Researcher: The target is PIG-L deacetylase family protein from Georgenia faecalis, possibly only one domain of it.
Target sequence: MRVLVLSPHPDDDVIGCGGTLRQLVLGGAQVDVVYVTSGENGGLGRPPEEIATTRETEARQAAEVMGYASVRFLRRPEGGLEPDTTLVPALIGLVRELRPALALLPHARDGHVDHVATHRAGVRAVAAAAGPWYSGVGGDPHAVPVVLGYEVWTPIEAPALVRDVTDAHETQVRALELHASQVADFAYEQFIAGLNSYRGALLGRGRMAEAFDVLQLPGGLDLGALVGG
Starting nanobody: EVQLVESGGGLVQPGGSLRLSCAASGFTFGNNAMSWVRQAPGKGLEWVSYISRTGTETNYADSVKGRFTISRDNSKNTLYLQMNSLRAEDTASYYCARYFPPIGGYDVWGQGTLVTVSS

Computed backbone of the complex, before any changes:
Amino acid sequence: MRVLVLSPHPDDDVIGCGGTLRQLVLGGAQVDVVYVTSGENGGLGRPPEEIATTRETEARQAAEVMGYASVRFLRRPEGGLEPDTTLVPALIGLVRELRPALALLPHARDGHVDHVATHRAGVRAVAAAAGPWYSGVGGDPHAVPVVLGYEVWTPIEAPALVRDVTDAHETQVRALELHASQVADFAYEQFIAGLNSYRGALLGRGRMAEAFDVLQLPGGLDLGALVGG
Amino acid sequence: EVQLVESGGGLVQPGGSLRLSCAASGFTFGNNAMSWVRQAPGKGLEWVSYISRTGTETNYADSVKGRFTISRDNSKNTLYLQMNSLRAEDTASYYCARYFPPIGGYDVWGQGTLVTVSS
């Protein structure tokens, strides 16, 4: 089973769905993560090229802990994704090349401009990749059976899916800590622990969970396709 | 209510020193990196210095390197800027600012403290 993850910046994949991604890898899934930007405009007075190099290195180190099959960097401008006319065609090409059974992308209302832009571009790309459109991009059409929206900054108000990730939480935190430049600037480990235990409380004492919007399912509901994957 | 309040500005002669303070309240101060940003009269904002949330990493604009030192005391919820060898071009309002990852920048600013370097 192939899983495509669209991550606006290095670390969003681990923050938003790292527990689920680790469980999928341990179940034998091939997880491919596509970083739309390299997070180069951190606002800390360092050159964007230096920040991008650092964050790409950290993402590769975190990917080894997570067991991802591959990581890719599209290097689109951080903060400038909406006017970038090349992003949707590039994502169509990746969907047709990788032919995922599951795509994960930020939910529609997550609290960062690049997260919203990645959501919009990703939804458009998944839809277009399924038909004969954009033939100039190449690759045979592919319909992605399952598309989920993950949360990073803005919790989903009424999540359609809540996944128990208790057994993967420790690995998720270890991978997050490899994004060392980001952990130096904000206590992400406290943030993840808070949200995941809030979501987990509905599943049982001491549980950790991740919440998702369900943007697309195959005909009929099949939660086994999401888990077994 | 999240607040940042700067103090310690004033009038100083060229070559003099000042120490600015920024008192933080309403959030866990040690969770966020912090910066000093300044605005000279009639000019735009200029980033001055950065410090990581634990204080182990710092960075400075070229215009202040070797003269300014950023520090923090997380037990007192206070950010500092030691300014030595002050020059006329350092005349500005100085703001402390909290780094906030969801917007990729600074979400809470103090009201500023004015530093005037004049003979």
Every effect discussed here rests on how a structure prediction model scores the interface, so structures and outcomes alike are computed, not measured.

Researcher: Counting straight along each chain, take p.Pro101Leu/p.Tyr106Leu, both in the binder's CDR3. Can you describe the binding consequence?

Modeller: Decline, and a large one by prediction. In the parent sequence, Pro101 packs against the target's Trp153, Phe186 and Tyr188, while the Tyr106 side chain hydrogen-bonds to the backbone of the target's Gly43. With both leucines the model settles on no reliable placement, so new contacts can't be read. Leucine's side chain cannot form hydrogen bonds, which may contribute. The parent sequence stays as it is.

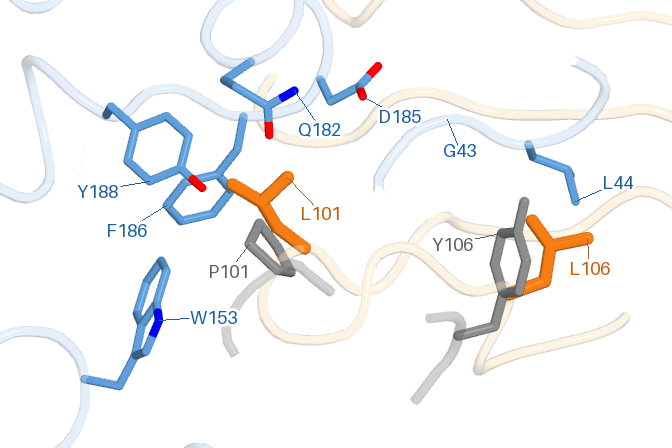
Close-up of p.Pro101Leu/p.Tyr106Leu near the target's Leu44, Trp153, Phe186 and Tyr188, with the old side chains gray, the new ones orange and the target's residues blue. Throughout, dashed lines are the polar contacts of just the one model drawn; some don't hold up in repeat predictions, and the text doesn't count them.

Researcher: Next, p.Arg53His in CDR2 with p.Gly104Ser in CDR3. Is this design an improvement or a regression over the parent sequence?

Modeller: An improvement, the model predicts. His53 keeps Arg53's hydrogen bonds to the backbone of the target's Val183 and Ala184 and its packing on Ala184, Phe186 and Ala187, but loses the salt bridge to Glu189. Gly104 has only marginal contact; Ser104 hydrogen-bonds to the target's Glu78 and His112. That new polar side chain plausibly helps, though the pair isn't separated. Both mutations carry forward into the parent sequence.

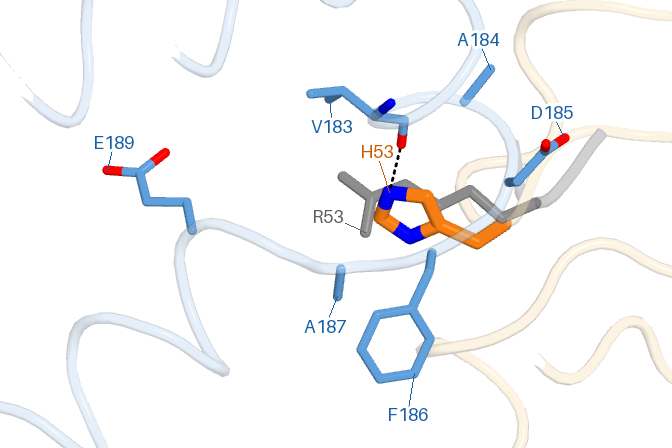
Close-up of p.Arg53His beside the target's Val183, Ala184, Phe186, Ala187 and Glu189.

Researcher: If we introduce p.Asn31Phe in CDR1 and p.Phe100Asn in CDR3, should we expect the binder to improve?

Modeller: Yes, improvement is expected. Asn31 already packs on the target's Phe186 and Ala187, and its backbone hydrogen-bonds to that of Ala187. Phe31 keeps all of this and adds packing on Gln190. Position 100 has no steady target contact before or after. The larger aromatic surface at 31 is a likely contributor, but the two mutations come together. Both join the parent sequence.

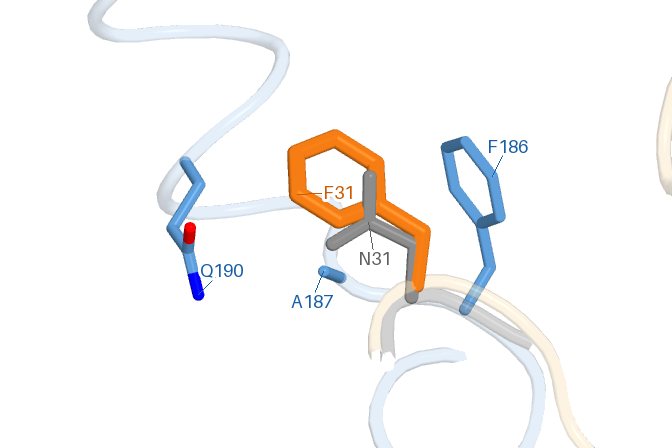
Close-up of p.Asn31Phe beside the target's Phe186, Ala187 and Gln190.

Researcher: Should p.Pro102Met/p.Ser104Leu, both in CDR3, be avoided?

Modeller: Yes, predicted binding drops sharply. Met102 keeps Pro102's packing on the target's Trp153 and adds Gly111. Leu104, however, only packs on Glu78, where Ser104 hydrogen-bonds to both Glu78 and His112. Putting a nonpolar side chain among polar partners probably costs something. The binder's Trp47 also loses its packing on the target's Gly45. The parent sequence is unchanged.

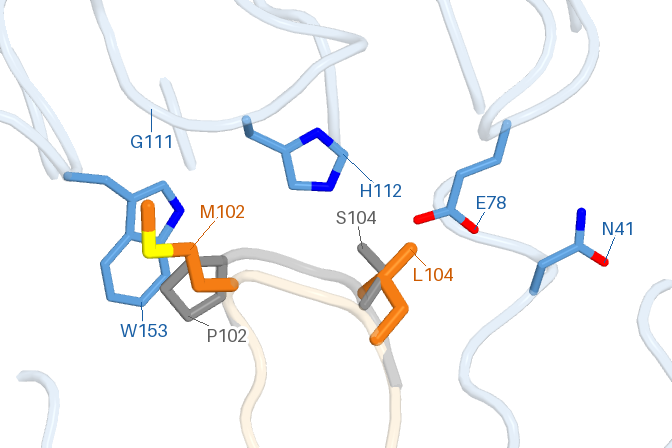
Close-up of p.Pro102Met/p.Ser104Leu beside the target's Glu78, Gly111, His112 and Trp153.

Researcher: Now p.His53Tyr in CDR2 with p.Pro102Ile in CDR3. Is this design worse at binding than the parent sequence?

Modeller: Yes, far worse in the model's ranking. Tyr53 retains the backbone bond to the target's Ala184 and the packing on Ala184, Phe186 and Ala187, but loses His53's side-chain hydrogen bond to the Val183 backbone. Ile102 still packs on Trp153, and its backbone gains a hydrogen bond to His112. The lost bond at 53 may matter, but this pair alone doesn't prove it. Neither mutation is kept.

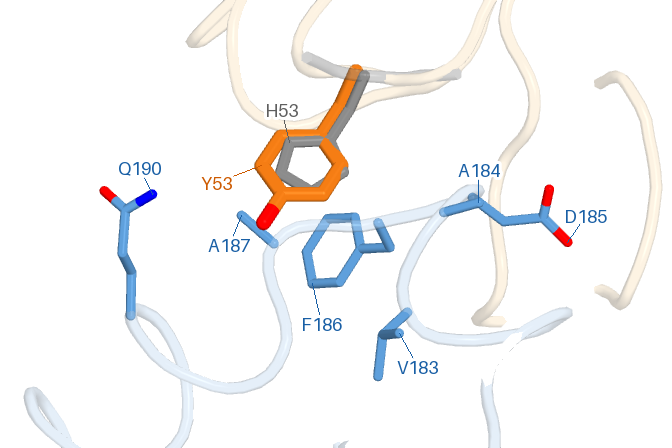
Close-up of p.His53Tyr beside the target's Val183, Ala184, Phe186 and Ala187.

Researcher: For p.Tyr50Met in CDR2 and p.Tyr99Ile in CDR3, what is the binding consequence?

Modeller: Decline, predicted to be large. In the parent sequence, Tyr50 hydrogen-bonds through its side chain to the target's Asp185 and the Ala184 backbone, and Tyr99 packs on Asp185. The model finds no dependable placement for the double mutant. Both replacements remove a hydroxyl near an acidic residue, a plausible reason. The parent sequence stands.

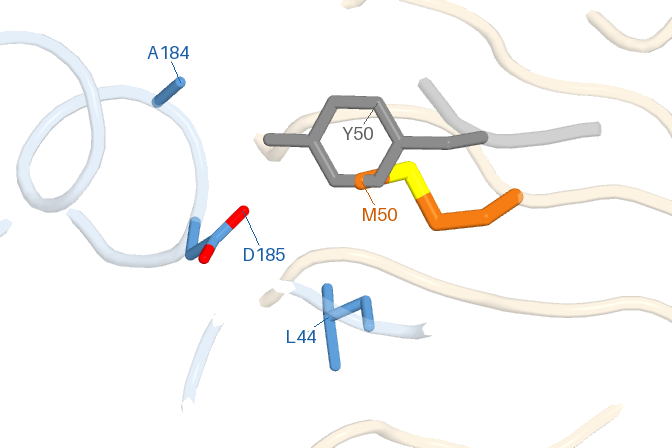
Close-up of p.Tyr50Met beside the target's Leu44, Ala184 and Asp185.

Researcher: Is p.Phe31Tyr in CDR1 with p.Gly105Thr in CDR3 an improvement or a regression?

Modeller: A regression, by prediction, though not among the largest. Tyr31 reproduces every contact of Phe31 with the target's Phe186, Ala187 and Gln190. Gly105 has only a marginal contact with Gly42, and Thr105 has none that is steady. Elsewhere, the binder's Trp47 loses packing on the target's Gly45, and Pro101 loses Tyr188. The added bulk at 105 could be disruptive. The parent sequence keeps Phe31 and Gly105.

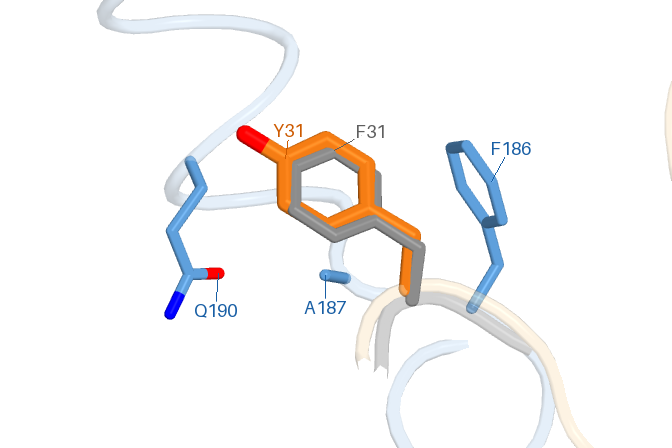
Close-up of p.Phe31Tyr beside the target's Phe186, Ala187 and Gln190.

Researcher: If we introduce p.Ser104Gln/p.Gly105Asn in CDR3, should we expect improvement?

Modeller: No, a large decline is expected. Gln104 keeps the hydrogen bond to the target's Glu78 but loses the one to His112. Asn105 has no steady contact, and Trp47 again loses packing on the target's Gly45. Gln104 is polar but longer than serine, so size may be part of the problem. The parent sequence is retained.

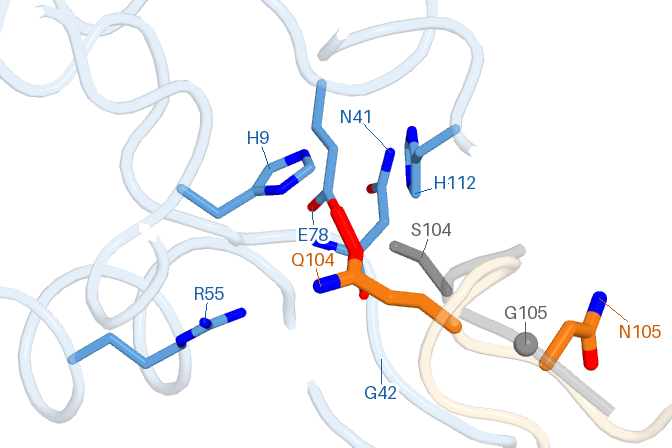
Close-up of p.Ser104Gln/p.Gly105Asn beside the target's Gly42, Glu78 and His112.

Researcher: Should p.Tyr50Ile in CDR2 with p.Pro102Ala in CDR3 be avoided?

Modeller: Yes, binding is predicted to drop sharply. Ile50 packs on the target's Leu44 but loses Tyr50's hydrogen bonds to Asp185 and the Ala184 backbone. Ala102 still packs on Trp153. The binder's Trp47 and Tyr106 both lose packing on Leu44. Isoleucine's inability to replace tyrosine's polar contacts is the likeliest reason. The parent sequence doesn't change.

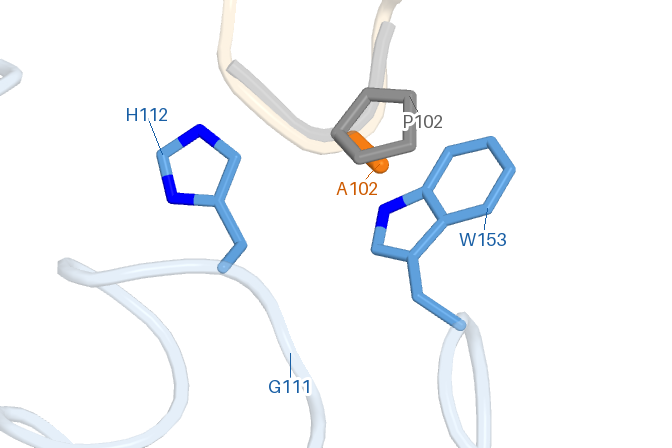
Close-up of p.Pro102Ala beside the target's Gly111, His112 and Trp153.

Researcher: Is p.His53Trp in CDR2 with p.Ile103Leu in CDR3 worse than the parent sequence?

Modeller: Yes, much worse by prediction, even though Trp53 keeps His53's contacts and adds a hydrogen bond to the backbone of the target's Phe186 and packing on Gln190. Position 103 keeps its marginal contact with His112. Trp47 loses packing on Gly45, but the contacts don't really explain so large a drop. Neither mutation carries forward.

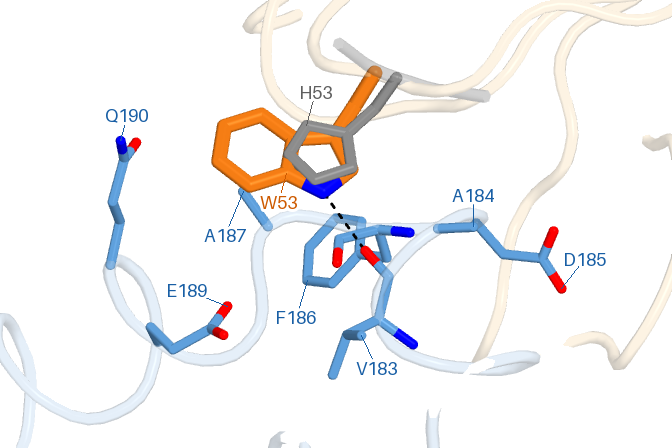
Close-up of p.His53Trp beside the target's Val183, Ala184, Phe186, Ala187 and Gln190.

Researcher: What does p.His53Arg in CDR2 with p.Ser104Arg in CDR3 do to binding?

Modeller: Decline, again a large predicted one. Arg53 keeps the contacts of His53 and restores the salt bridge to the target's Glu189. Arg104 swaps Ser104's hydrogen bonds to Glu78 and His112 for a salt bridge with Glu78, but it sits close to the target's Arg55. Repulsion between those like charges may offset the attraction. The parent sequence keeps His53 and Ser104.

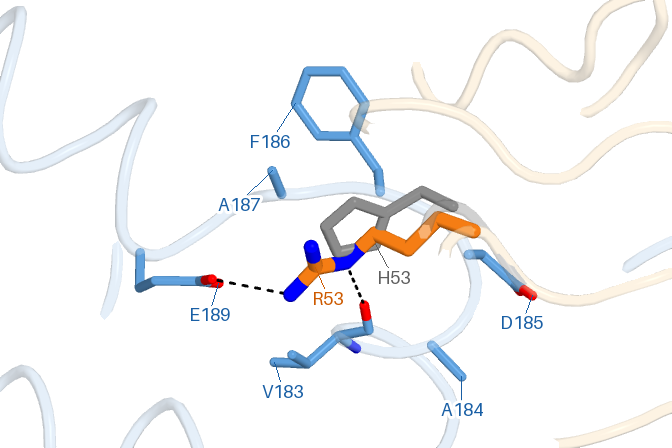
Close-up of p.His53Arg beside the target's Val183, Ala184, Phe186 and Glu189.

Researcher: Is p.Phe31Leu in CDR1 with p.Tyr99Thr in CDR3 an improvement or a regression?

Modeller: A regression, and the model makes it a large one. Phe31 packs on the target's Phe186, Ala187 and Gln190, and Tyr99 packs on Asp185. The altered pair gets no trustworthy placement. Both mutations remove an aromatic ring, which may weaken packing. The parent sequence remains.

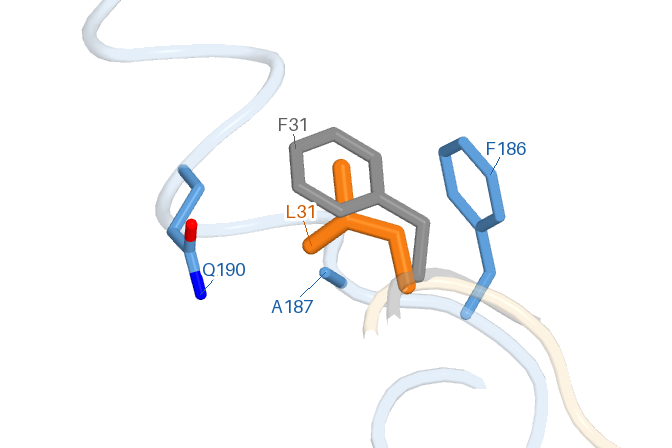
Close-up of p.Phe31Leu, laid onto the earlier design's pose, beside the target's Phe186, Ala187 and Gln190.

Researcher: If we introduce p.Pro101Trp/p.Pro102Tyr in CDR3, should the binder improve?

Modeller: No, expect a large decline. Pro101 packs on the target's Trp153, Phe186 and Tyr188, and Pro102 also packs on Trp153. With two much larger side chains, the model no longer places the binder reliably; crowding is a reasonable guess. Both prolines stay in the parent sequence.

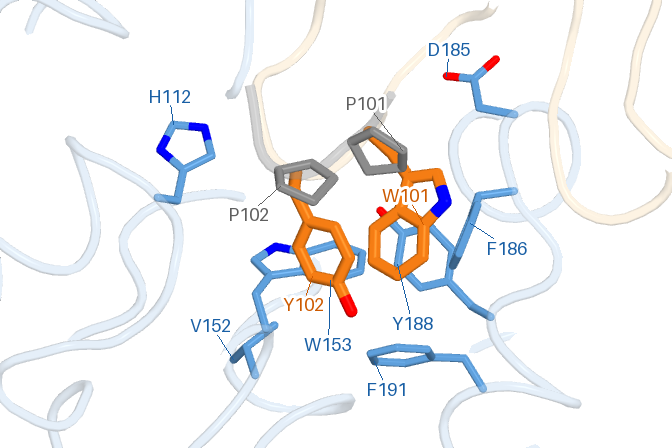
Close-up of p.Pro101Trp/p.Pro102Tyr, laid onto the earlier design's pose, beside the target's Trp153, Phe186 and Tyr188.

Researcher: Should p.Asn32Ala in CDR1 with p.His53Arg in CDR2 be avoided?

Modeller: Yes, predicted binding falls sharply. Asn32 packs on the target's Phe186, while the smaller Ala32 has only a marginal contact with Asp185. Arg53 keeps His53's contacts and regains the salt bridge to Glu189, yet that doesn't rescue the design. Lost packing at 32 is a plausible cause. The parent sequence is unaltered.

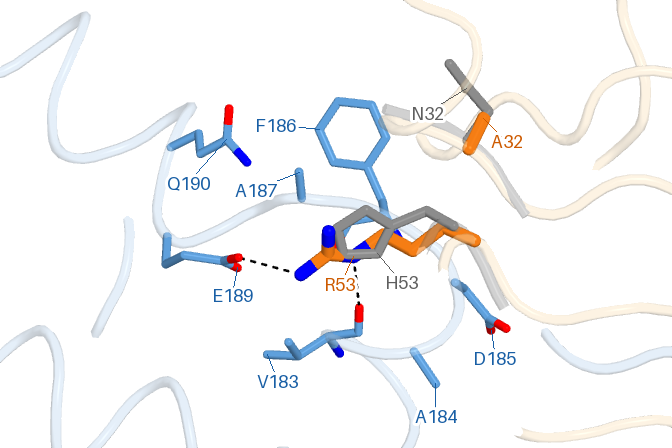
Close-up of p.Asn32Ala/p.His53Arg beside the target's Asp185, Phe186 and Glu189.

Researcher: Is p.Phe31Tyr in CDR1 with p.Pro102Ile in CDR3 worse at binding?

Modeller: No, they're predicted to be comparable. Tyr31 preserves Phe31's contacts with the target's Phe186, Ala187 and Gln190, and Ile102 still packs on Trp153. Similar aromatic and nonpolar surfaces probably account for the tie. With no gain, the parent sequence keeps Phe31 and Pro102.

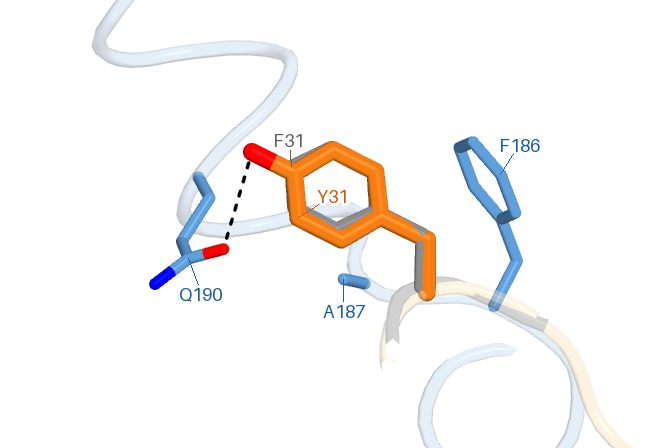
Close-up of p.Phe31Tyr beside the target's Phe186, Ala187 and Gln190.

Researcher: And p.Phe31Val in CDR1 with p.Ser52Trp in CDR2?

Modeller: Decline, large by prediction. Phe31 has the packing already described, and Ser52 packs on the target's Ala184. The double mutant has no reliable placement. Valine offers less surface at 31, and tryptophan may be too bulky at 52. The parent sequence stays.

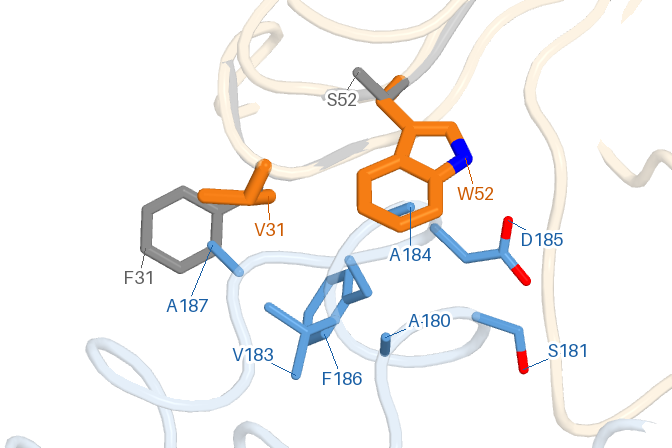
Close-up of p.Phe31Val/p.Ser52Trp, laid onto the earlier design's pose, beside the target's Ala184, Phe186 and Ala187.

Researcher: Is p.Pro102Glu/p.Ile103Val in CDR3 an improvement or a regression?

Modeller: An improvement, by prediction. Glu102 keeps the packing on the target's Trp153 and adds Gly111; Val103 keeps Ile103's marginal contact with His112. The extra packing is not a full explanation, since Met102 makes the same contacts in a design that declines sharply alongside Leu104. Both mutations enter the parent sequence.

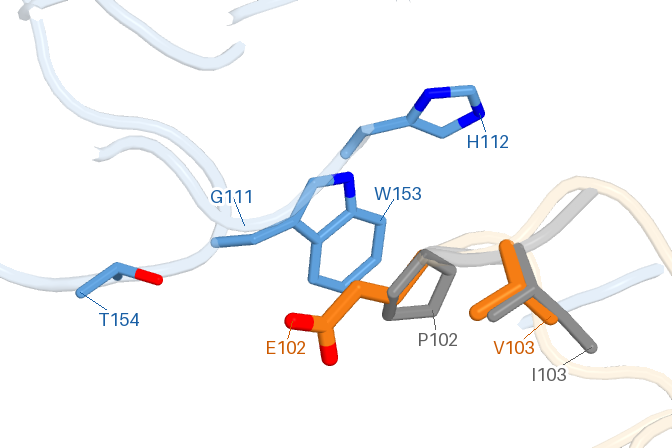
Close-up of p.Pro102Glu/p.Ile103Val beside the target's Gly111, His112 and Trp153.

Researcher: Which sequence ends up best?

Modeller: The one carrying p.Asn31Phe, p.Arg53His, p.Phe100Asn, p.Pro102Glu, p.Ile103Val and p.Gly104Ser, predicted to be far better than the start.
Final sequence: EVQLVESGGGLVQPGGSLRLSCAASGFTFGFNAMSWVRQAPGKGLEWVSYISHTGTETNYADSVKGRFTISRDNSKNTLYLQMNSLRAEDTASYYCARYNPEVSGYDVWGQGTLVTVSS

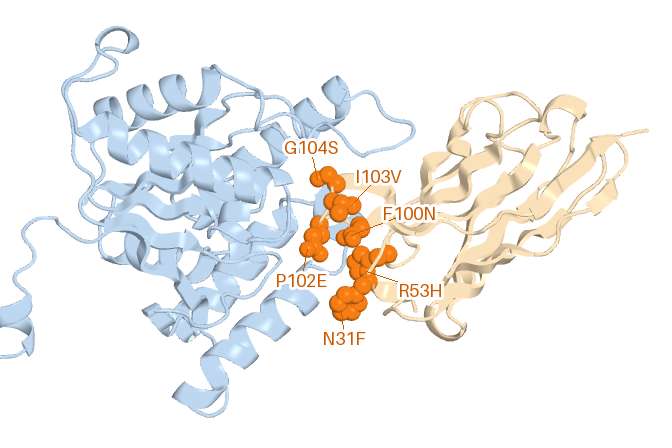
The whole final complex, with the target pale blue, the binder pale orange and the side chains that differ from the start shown as orange spheres.

Researcher: So what does this target want from a binder?

Modeller: The predictions favor an aromatic side chain at binder position 31, against the target's Phe186, Ala187 and Gln190. Phenylalanine serves well and tyrosine can match it; leucine and valine appear only in failing pairs. They also favor tyrosine at 50 and 99 near Asp185, asparagine at 32, and proline at 101 against Trp153, Phe186 and Tyr188.

At 53, histidine looks best. Arginine, tyrosine and tryptophan all coincide with large declines, though always beside another mutation, and extra contacts there don't guarantee a gain. At 104, a small polar serine suits Glu78 and His112; leucine, glutamine and arginine all fare badly in their pairs. Position 102 is more forgiving: isoleucine can match proline, and glutamate appears in the best design.

What to avoid, with the same caution about paired mutations, is bulk at 52 or 105, nonpolar replacements for Tyr50, and disturbing Pro101.